# Side-chain replacements in a minibinder against Ralstonia pickettii NusB

The surface that this minibinder covers on NusB, a transcription antitermination protein from Ralstonia pickettii, is mostly helical. It combines exposed aromatic and aliphatic side chains with polar groups, acidic residues and the backbone of short loops. The 63-residue binder lays two helices across it.

Target sequence: MTQDNSQAKAKAPAKSARRRARELALQGLYQWLLNRNDPGVVEAHLQDAQGFNKADRAHFDALLHGAIREETTLTEAFTPYLDRPVAELSPVERAALLVGAYELVHCVDIPYKVVINEAVELTKTFGGVEGYKYVNGVLDKLATQVRAVEVAARR

Starting binder: RRRRRRRDREYIERLLELFRDYFRYFLRILERNGGGNSKRTREDLEDFEKFFRRFMRDLLEQQ

The two are predicted to dock like this:
Amino acid sequence: MTQDNSQAKAKAPAKSARRRARELALQGLYQWLLNRNDPGVVEAHLQDAQGFNKADRAHFDALLHGAIREETTLTEAFTPYLDRPVAELSPVERAALLVGAYELVHCVDIPYKVVINEAVELTKTFGGVEGYKYVNGVLDKLATQVRAVEVAARR
Amino acid sequence: RRRRRRRDREYIERLLELFRDYFRYFLRILERNGGGNSKRTREDLEDFEKFFRRFMRDLLEQQ
Repeated sequence: MTQDNSQAKAKAPAKSARRRARELALQGLYQWLLNRNDPGVVEAHLQDAQGFNKADRAHFDALLHGAIREETTLTEAFTPYLDRPVAELSPVERAALLVGAYELVHCVDIPYKVVINEAVELTKTFGGVEGYKYVNGVLDKLATQVRAVEVAARR
Repeated sequence: RRRRRRRDREYIERLLELFRDYFRYFLRILERNGGGNSKRTREDLEDFEKFFRRFMRDLLEQQ
């Protein structure tokens, strides 16, 4: 088999199916935070979105429905590390924090540094100029509690 | 096929519902602005603008 010539000529690596899942989940959480519609209705809007069929479907389902189901618990988990009330977070910040908090708590096979980096990338992709540093700081602190063993073992 | 699906009545109605929800959020940001949180207001508007532009770009790229 020849070395993959088309990929060798590509300027940037393809976005992973898991990163696409996180992006779709953020978009779903954004609209859900605004309208509080049934998660099935939210998902129906996302199934029409460009690139939905390229996303990691299981991860997308876990993030969207899991973060919605556990919104209260996840929000309580990161609230101690906020510098302002939850109501003052933008929807991009809230959605990114929910995705990151869900992955820290439930997706233990994903290293905590990866979880935080991906939540930062979501915030950069969908939000304005300031939010990603804030999201990083909040999740970094949350990880010290939820991933204490992994954080202590980092080398 | 994707173009046909986007012209379906249900698809269009779902899009209109989303646009209405986004517009309501935009109005809520402006209502806070009457209260004097100008830096927070600018940040919220920048976030909304960026998110909404991406939403529109994704919609237009579904040819």

All structures and binding effects described here are computed, and however plausible, none has been measured. Each candidate carries several replacements and is compared with the incumbent, the best design up to that point.

## Tyr22Phe and Glu61Asp

The first candidate has phenylalanine in place of Tyr22, which packs against target Tyr30 and Leu34, and aspartate in place of Glu61, which grazes target Gln50. The predicted effect on binding is essentially null, and the starting design remains the incumbent. Both new residues keep the old contacts, suggesting that the ring at position 22 matters more than its hydroxyl.

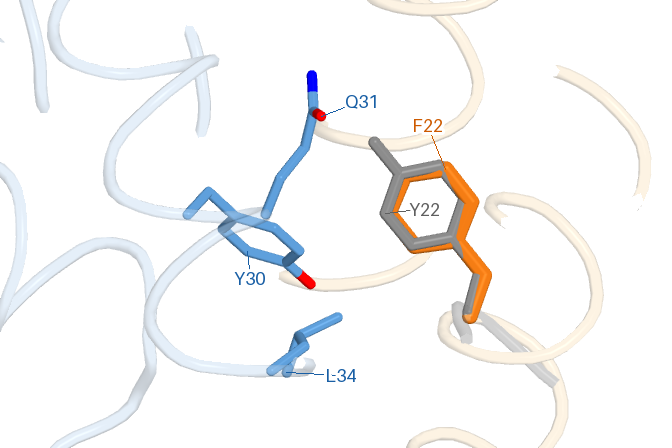
Phenylalanine in place of Tyr22 near target Tyr30, Gln31 and Leu34, with the old side chain gray, the new one orange and target residues blue. Each close-up shows one of several predicted models, with close polar atoms joined by dashes; the text follows the consensus of the predictions, so the two can differ.

## Arg40Gln and Phe48Tyr

Glutamine goes in place of Arg40, which forms a salt bridge and a backbone hydrogen bond with target Glu88, and tyrosine in place of Phe48, which brushes target Tyr30. For predicted binding, this pair is a loser by a wide margin. No reliable complex emerges. The lost charge or the added hydroxyl could each be responsible.

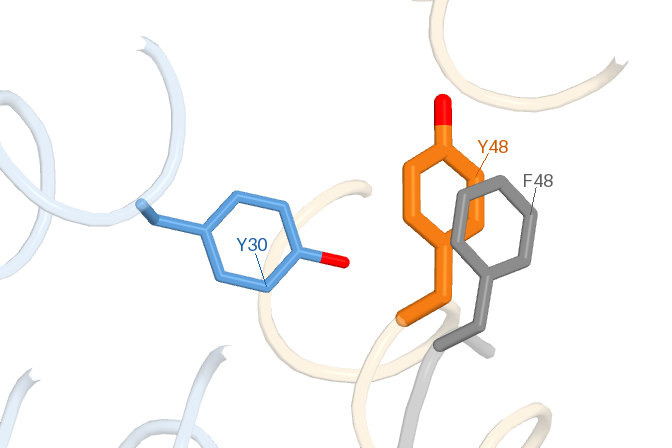
Tyrosine in place of Phe48, beside target Tyr30.

## Leu18Trp, Tyr22Trp and Arg54Asn

Tryptophan stands in place of both Leu18, which meets target Gln31 and His45, and Tyr22, which meets target Tyr30 and Leu34. Asparagine stands in place of Arg54, which rests on target Phe126. These replacements are expected to leave a much weaker binder. Its position on NusB is uncertain, though two indoles a helical turn apart might crowd the interface.

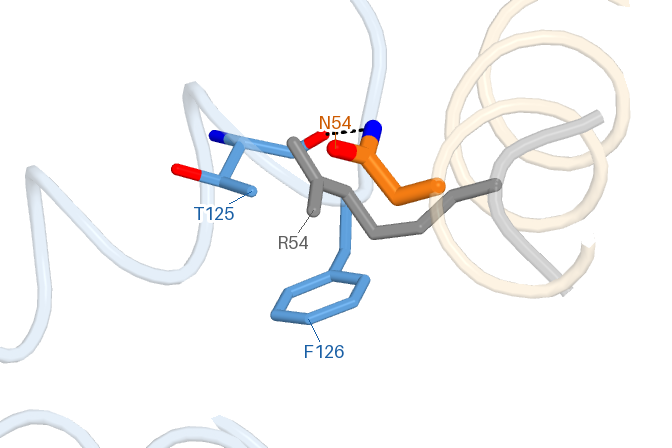
Asparagine in place of Arg54, with target Thr125 and Phe126.

## Leu18Gln, Asp21Ser and Gln62Asn

This candidate has glutamine in place of Leu18, serine in place of Asp21 and asparagine in place of Gln62. Leu18 contacts target Gln31 and His45, Asp21 hydrogen-bonds to target Asn35, and Gln62 bonds to the target's Asp48 backbone. Relative to the incumbent, the modelled association weakens greatly. No dependable arrangement is found, so the cost of losing a hydrophobic side chain cannot be separated from that of shortening two polar ones.

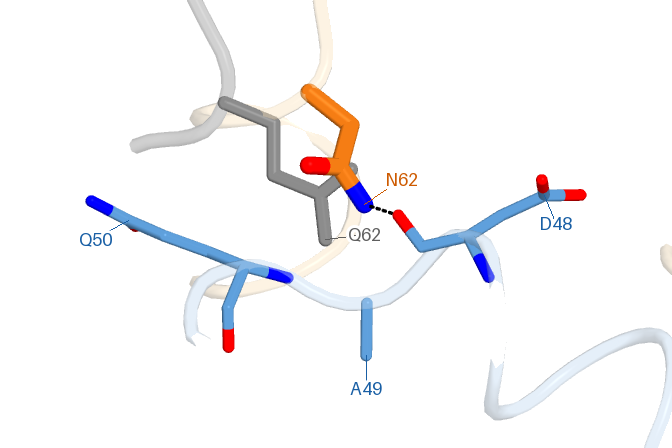
Asparagine in place of Gln62, with target Asp48, Ala49 and Gln50.

## Arg14Tyr, Asp21Gln and Arg54Ala

Tyrosine is put in place of Arg14, which lies on target His45 and pairs with target Asp48. Glutamine in place of Asp21 and alanine in place of Arg54 alter the partners of target Asn35 and Phe126, respectively. The computed effect on binding is unfavorable. Tyr14 retains His45 and hydrogen-bonds to target Gln31, while Gln21 and Ala54 keep the old partners. The salt bridge disappears, as does binder Tyr11's contact with Asp48, but neither loss is established as the cause.

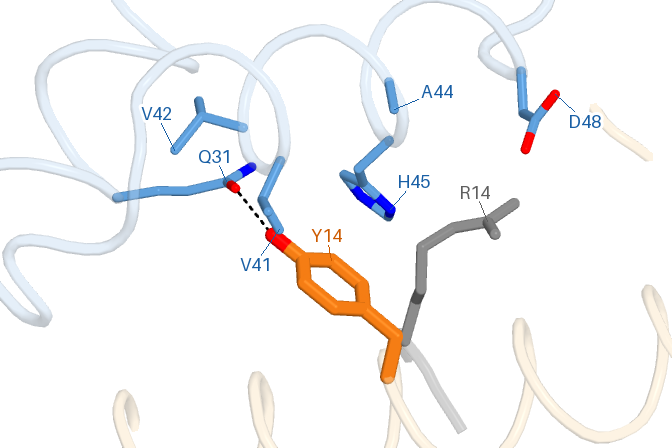
Tyrosine in place of Arg14, with target Gln31, His45, Asp48 and nearby residues.

## Arg14Ile and Glu43Val

Isoleucine in place of Arg14, the partner of target His45 and Asp48, accompanies valine in place of Glu43, which has no lasting target contact. The pair is a winner for predicted binding by a large margin, and this candidate becomes the incumbent.

Ile14 packs on His45 without a salt bridge, so that bridge appears dispensable. Val43 only grazes target Glu93. Binder Leu18 shifts from target Gln31 and His45 to Tyr30, which binder Tyr22 relinquishes. A compact hydrophobic group may suit the histidine's face, and removing Glu43 may ease repulsion from Glu93; neither replacement is tested alone.

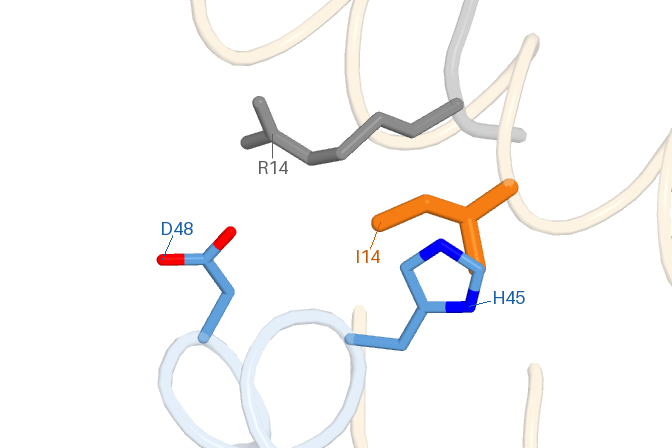
Isoleucine in place of Arg14 near target His45 and Asp48, with the old binder laid onto the new pose.

## Glu17Asn, Asp44Phe and Lys50Phe

Asparagine goes in place of Glu17, which skims target His45, and phenylalanine in place of both Asp44 and Lys50. Asp44 touches target Ser90, while Lys50 hydrogen-bonds to the backbone of target Lys124 and Gly127. The result is expected to be a far weaker binder. No trustworthy complex is obtained; bulky rings may fit poorly against these polar groups.

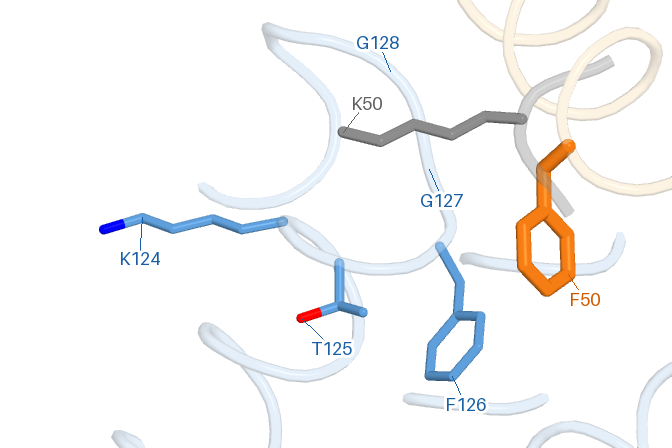
Phenylalanine in place of Lys50, beside target Lys124 through Gly128.

## Asp21Asn and Lys50Ala

Here asparagine is in place of Asp21, which contacts target Leu34 and Asn35, and alanine in place of Lys50, which bonds to the target backbone and packs on Phe126 and Gly127. The modelled association is about unchanged, and the incumbent stays. Asn21 keeps only Leu34, and Ala50 only Gly127. The lost hydrogen bonds seem expendable in this setting, perhaps offset by a new one from binder Arg28 to the Leu34 backbone.

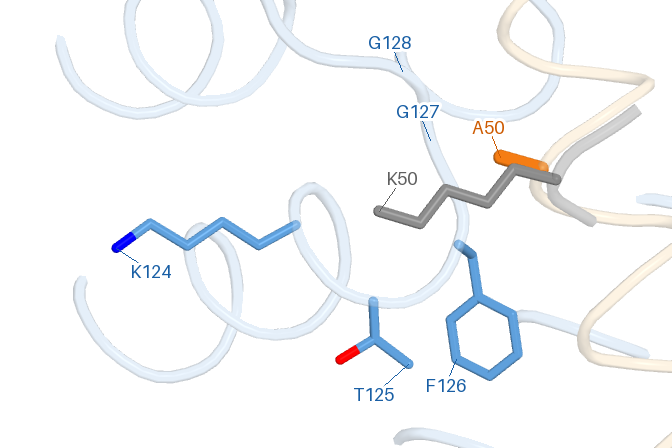
Alanine in place of Lys50, beside target Lys124 through Gly128.

## Arg7Lys, Glu10Arg and Asn37Lys

This candidate carries lysine in place of Arg7, arginine in place of Glu10 and lysine in place of Asn37. Only Arg7 has a steady target contact, a salt bridge with Asp48. The predicted effect on binding is favorable, and all three replacements pass into the new incumbent.

Neither lysine engages the target, and Arg10 only brushes Asp48, although binder Glu17 gains a hydrogen bond to target His45. The direct contacts explain little. Added positive charge may complement the target's acidic groups at a distance.

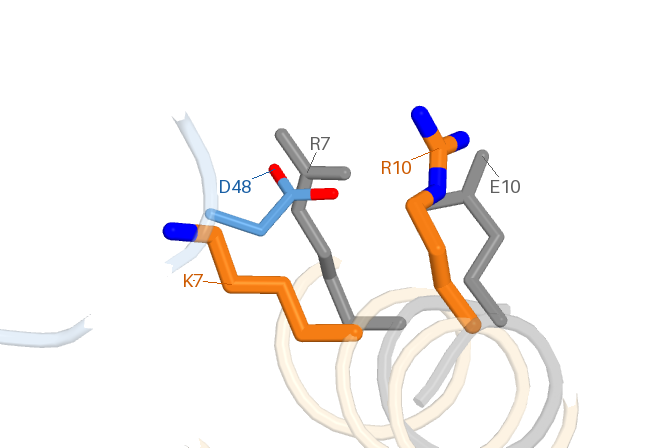
Arginine in place of Glu10 and lysine in place of Arg7, with target Asp48.

## Asp44Ile and Lys50Ala

Isoleucine in place of Asp44, the neighbor of target Ser90, is combined with alanine in place of Lys50, which bonds to the backbone of target Lys124 and Gly127. For predicted binding, the combination is a heavy loser. Ile44 still meets Ser90 and Ala50 meets Gly127, but the backbone bonds vanish. Because Ala50 was tolerated earlier, suspicion falls on a hydrophobic residue beside the serine, although that earlier candidate differed elsewhere too.

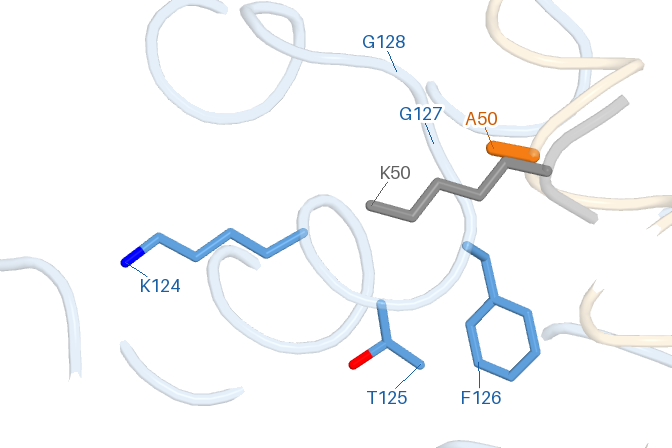
Alanine in place of Lys50, shown with target Lys124 through Gly128.

## Asp21Asn and Phe55Leu

Asparagine is placed at Asp21, which contacts target Leu34 and Asn35, with leucine in place of Phe55, which packs on target Gln27. The swap is expected to give a much weaker binder. Both new side chains make only glancing contact, and binder Asp58 loses its hydrogen bond to Gln27. Given the earlier tolerance of Asn21, the missing ring is the likelier cause.

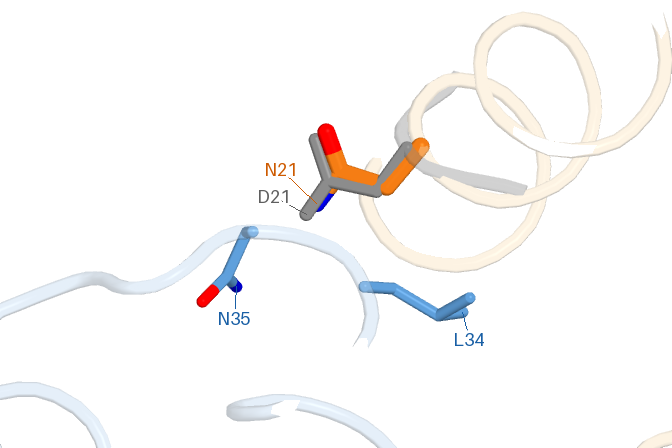
Asparagine in place of Asp21, with target Leu34 and Asn35.

## Arg10Leu and Phe51Met

Leucine goes in place of Arg10, at the fringe of target Asp48, and methionine in place of Phe51, which nestles among target Leu26, Gln27, Tyr30 and Phe126. The computed association weakens sharply. Leu10 makes no steady contact. Met51 reaches target Val92 but gives up Leu26 and a backbone hydrogen bond with Phe126. A flexible chain may fill this aromatic site less well than a ring, though the lost charge could also contribute.

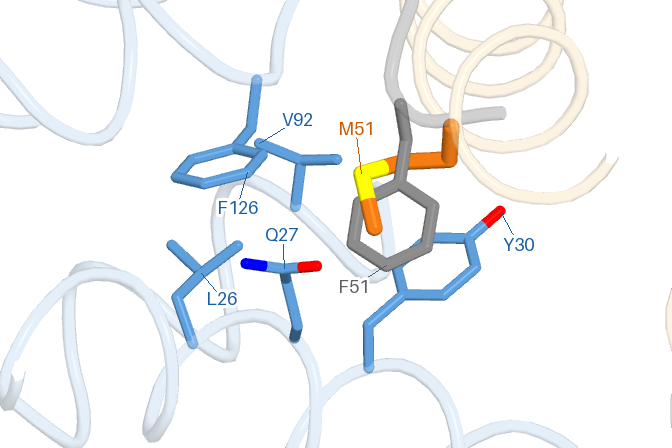
Methionine in place of Phe51, among target Leu26, Gln27, Tyr30, Val92 and Phe126.

## Asp21His and Phe55Met

Histidine stands in place of Asp21, the partner of target Leu34 and Asn35, and methionine in place of Phe55, which covers target Gln27. The modelled effect on binding is strongly unfavorable. His21 touches Asn35 without a hydrogen bond, Met55 only skims target Gln27 and Gln31, and binder Asp58 loses its bonds to target Gln27 and Gln50. As with leucine, removing the ring at position 55 may loosen this end of the helix.

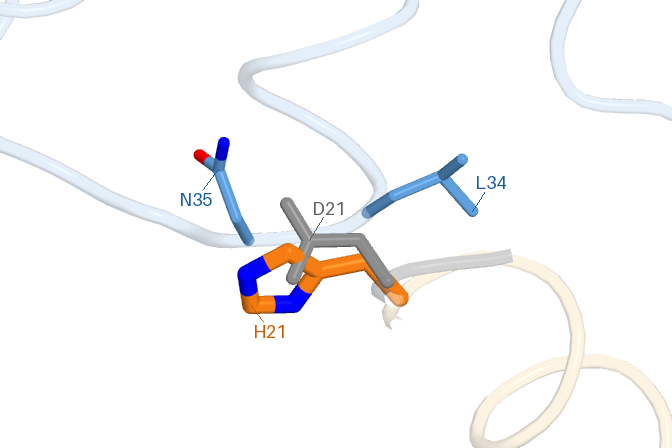
Histidine in place of Asp21, with target Leu34 and Asn35.

## Asp21Glu and Phe51Asn

Glutamate in place of Asp21 lengthens the partner of target Asn35, while asparagine in place of Phe51 changes the residue between target Tyr30 and Phe126. This pair is predicted to lose badly on binding. The complex cannot be placed with confidence. A small amide plausibly leaves the hydrophobic site underfilled, but the glutamate's share is unknown.

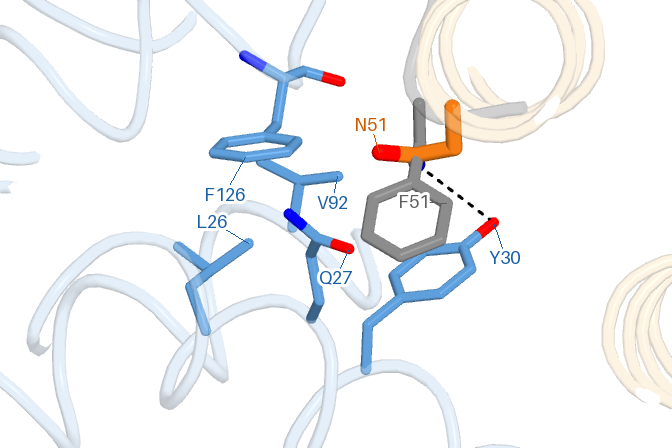
Asparagine in place of Phe51, among target Leu26, Gln27, Tyr30, Val92 and Phe126.

## Asp21Asn, Lys50Ala and Leu59Phe

Asparagine in place of Asp21 and alanine in place of Lys50 again alter hydrogen-bonding partners of target Asn35 and the Lys124 and Gly127 backbone. They come with phenylalanine in place of Leu59, which packs on target Asp48 and Ala49. A far weaker binder is expected. Asn21 and Ala50 pack without those bonds, and Phe59 retains only Ala49. The first two were neutral together on an earlier incumbent, which tentatively implicates the larger residue at position 59.

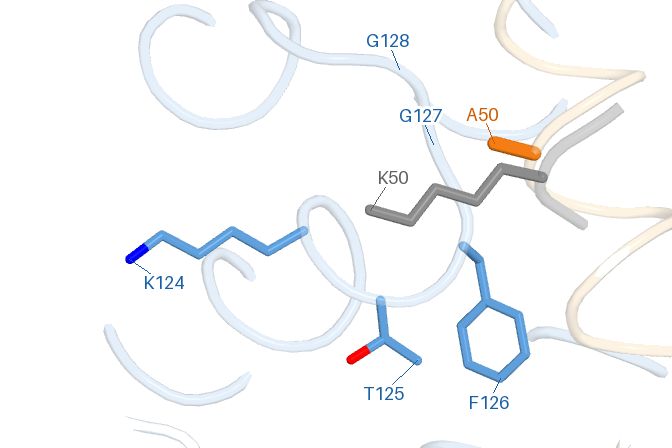
Alanine in place of Lys50, alongside target Lys124 through Gly128.

## Asp47Tyr and Gln63Lys

Tyrosine goes in place of Asp47, which hydrogen-bonds to target Ser90 and the Gly128 backbone despite lying near target Glu93. Lysine goes in place of Gln63, which has no steady target contact. The predicted association becomes much weaker, with no well-defined complex. Tyrosine probably cannot reproduce the short carboxylate's bonds in this confined spot.

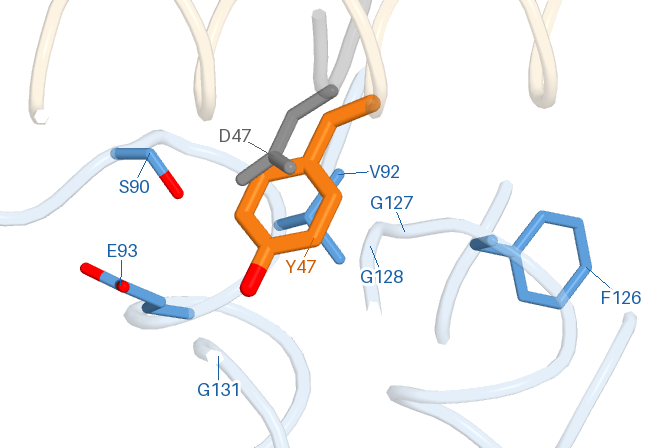
Tyrosine in place of Asp47, with target Ser90, Val92, Glu93 and Phe126 through Gly128.

## Asp47Tyr and Asp58Gln

Tyrosine in place of Asp47, the partner of target Ser90 and Gly128, now accompanies glutamine in place of Asp58, which bonds to target Gln27 and Gln50. The computed effect on binding is highly unfavorable, and again no reliable complex forms. The shared tyrosine is the simplest explanation for both results, although it is never tried alone.

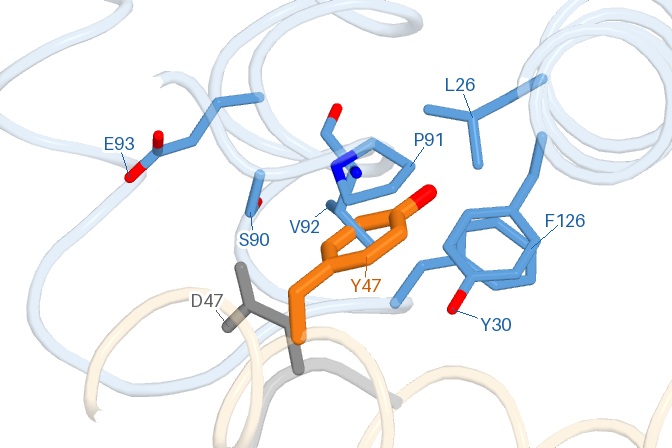
Tyrosine in place of Asp47 near target Tyr30, Ser90, Val92 and Phe126, with the variant laid onto the earlier design's pose.

## The resulting design and what NusB favors

The best design carries Ile14 and Val43 together with Lys7, Arg10 and Lys37. It is predicted to bind far better than the starting design, through a confidently modelled interface.

Final binder: RRRRRRKDRRYIEILLELFRDYFRYFLRILERNGGGKSKRTRVDLEDFEKFFRRFMRDLLEQQ

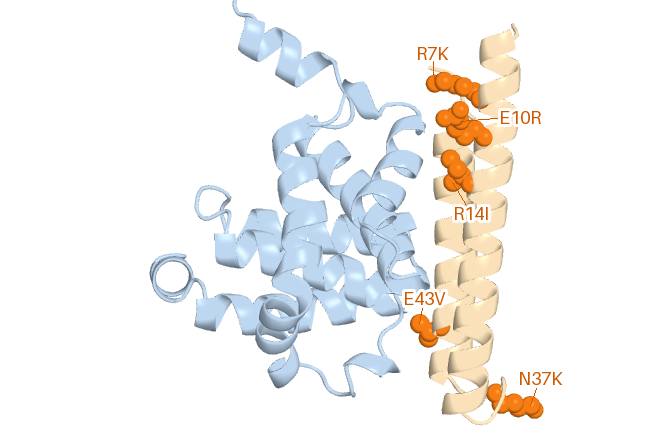
The whole final complex, with the target pale blue, the binder pale orange and side chains that differ from the start as orange spheres.

The predictions favor a hydrophobic center, with binder Phe51 between target Tyr30 and Phe126, Phe55 over target Gln27, and Leu18, Tyr22 and Tyr25 along target Tyr30 and Leu34. Position 22 appears to accept phenylalanine too. Isoleucine at 14 against target His45, paired with valine at 43, is preferred to the original charged residues.

Around this center, the models favor aspartates at binder positions 44 and 47 beside target Ser90, arginine at 40 near target Glu93 and Glu130, and more positive charge at the periphery. The hydrogen bonds of binder Asp21 and Lys50 seem negotiable, though only one candidate tolerates their loss. With the caution that every replacement comes in company, the predictions argue against removing the rings at 51 and 55, putting hydrophobic bulk at 44 or 47, and enlarging Leu59.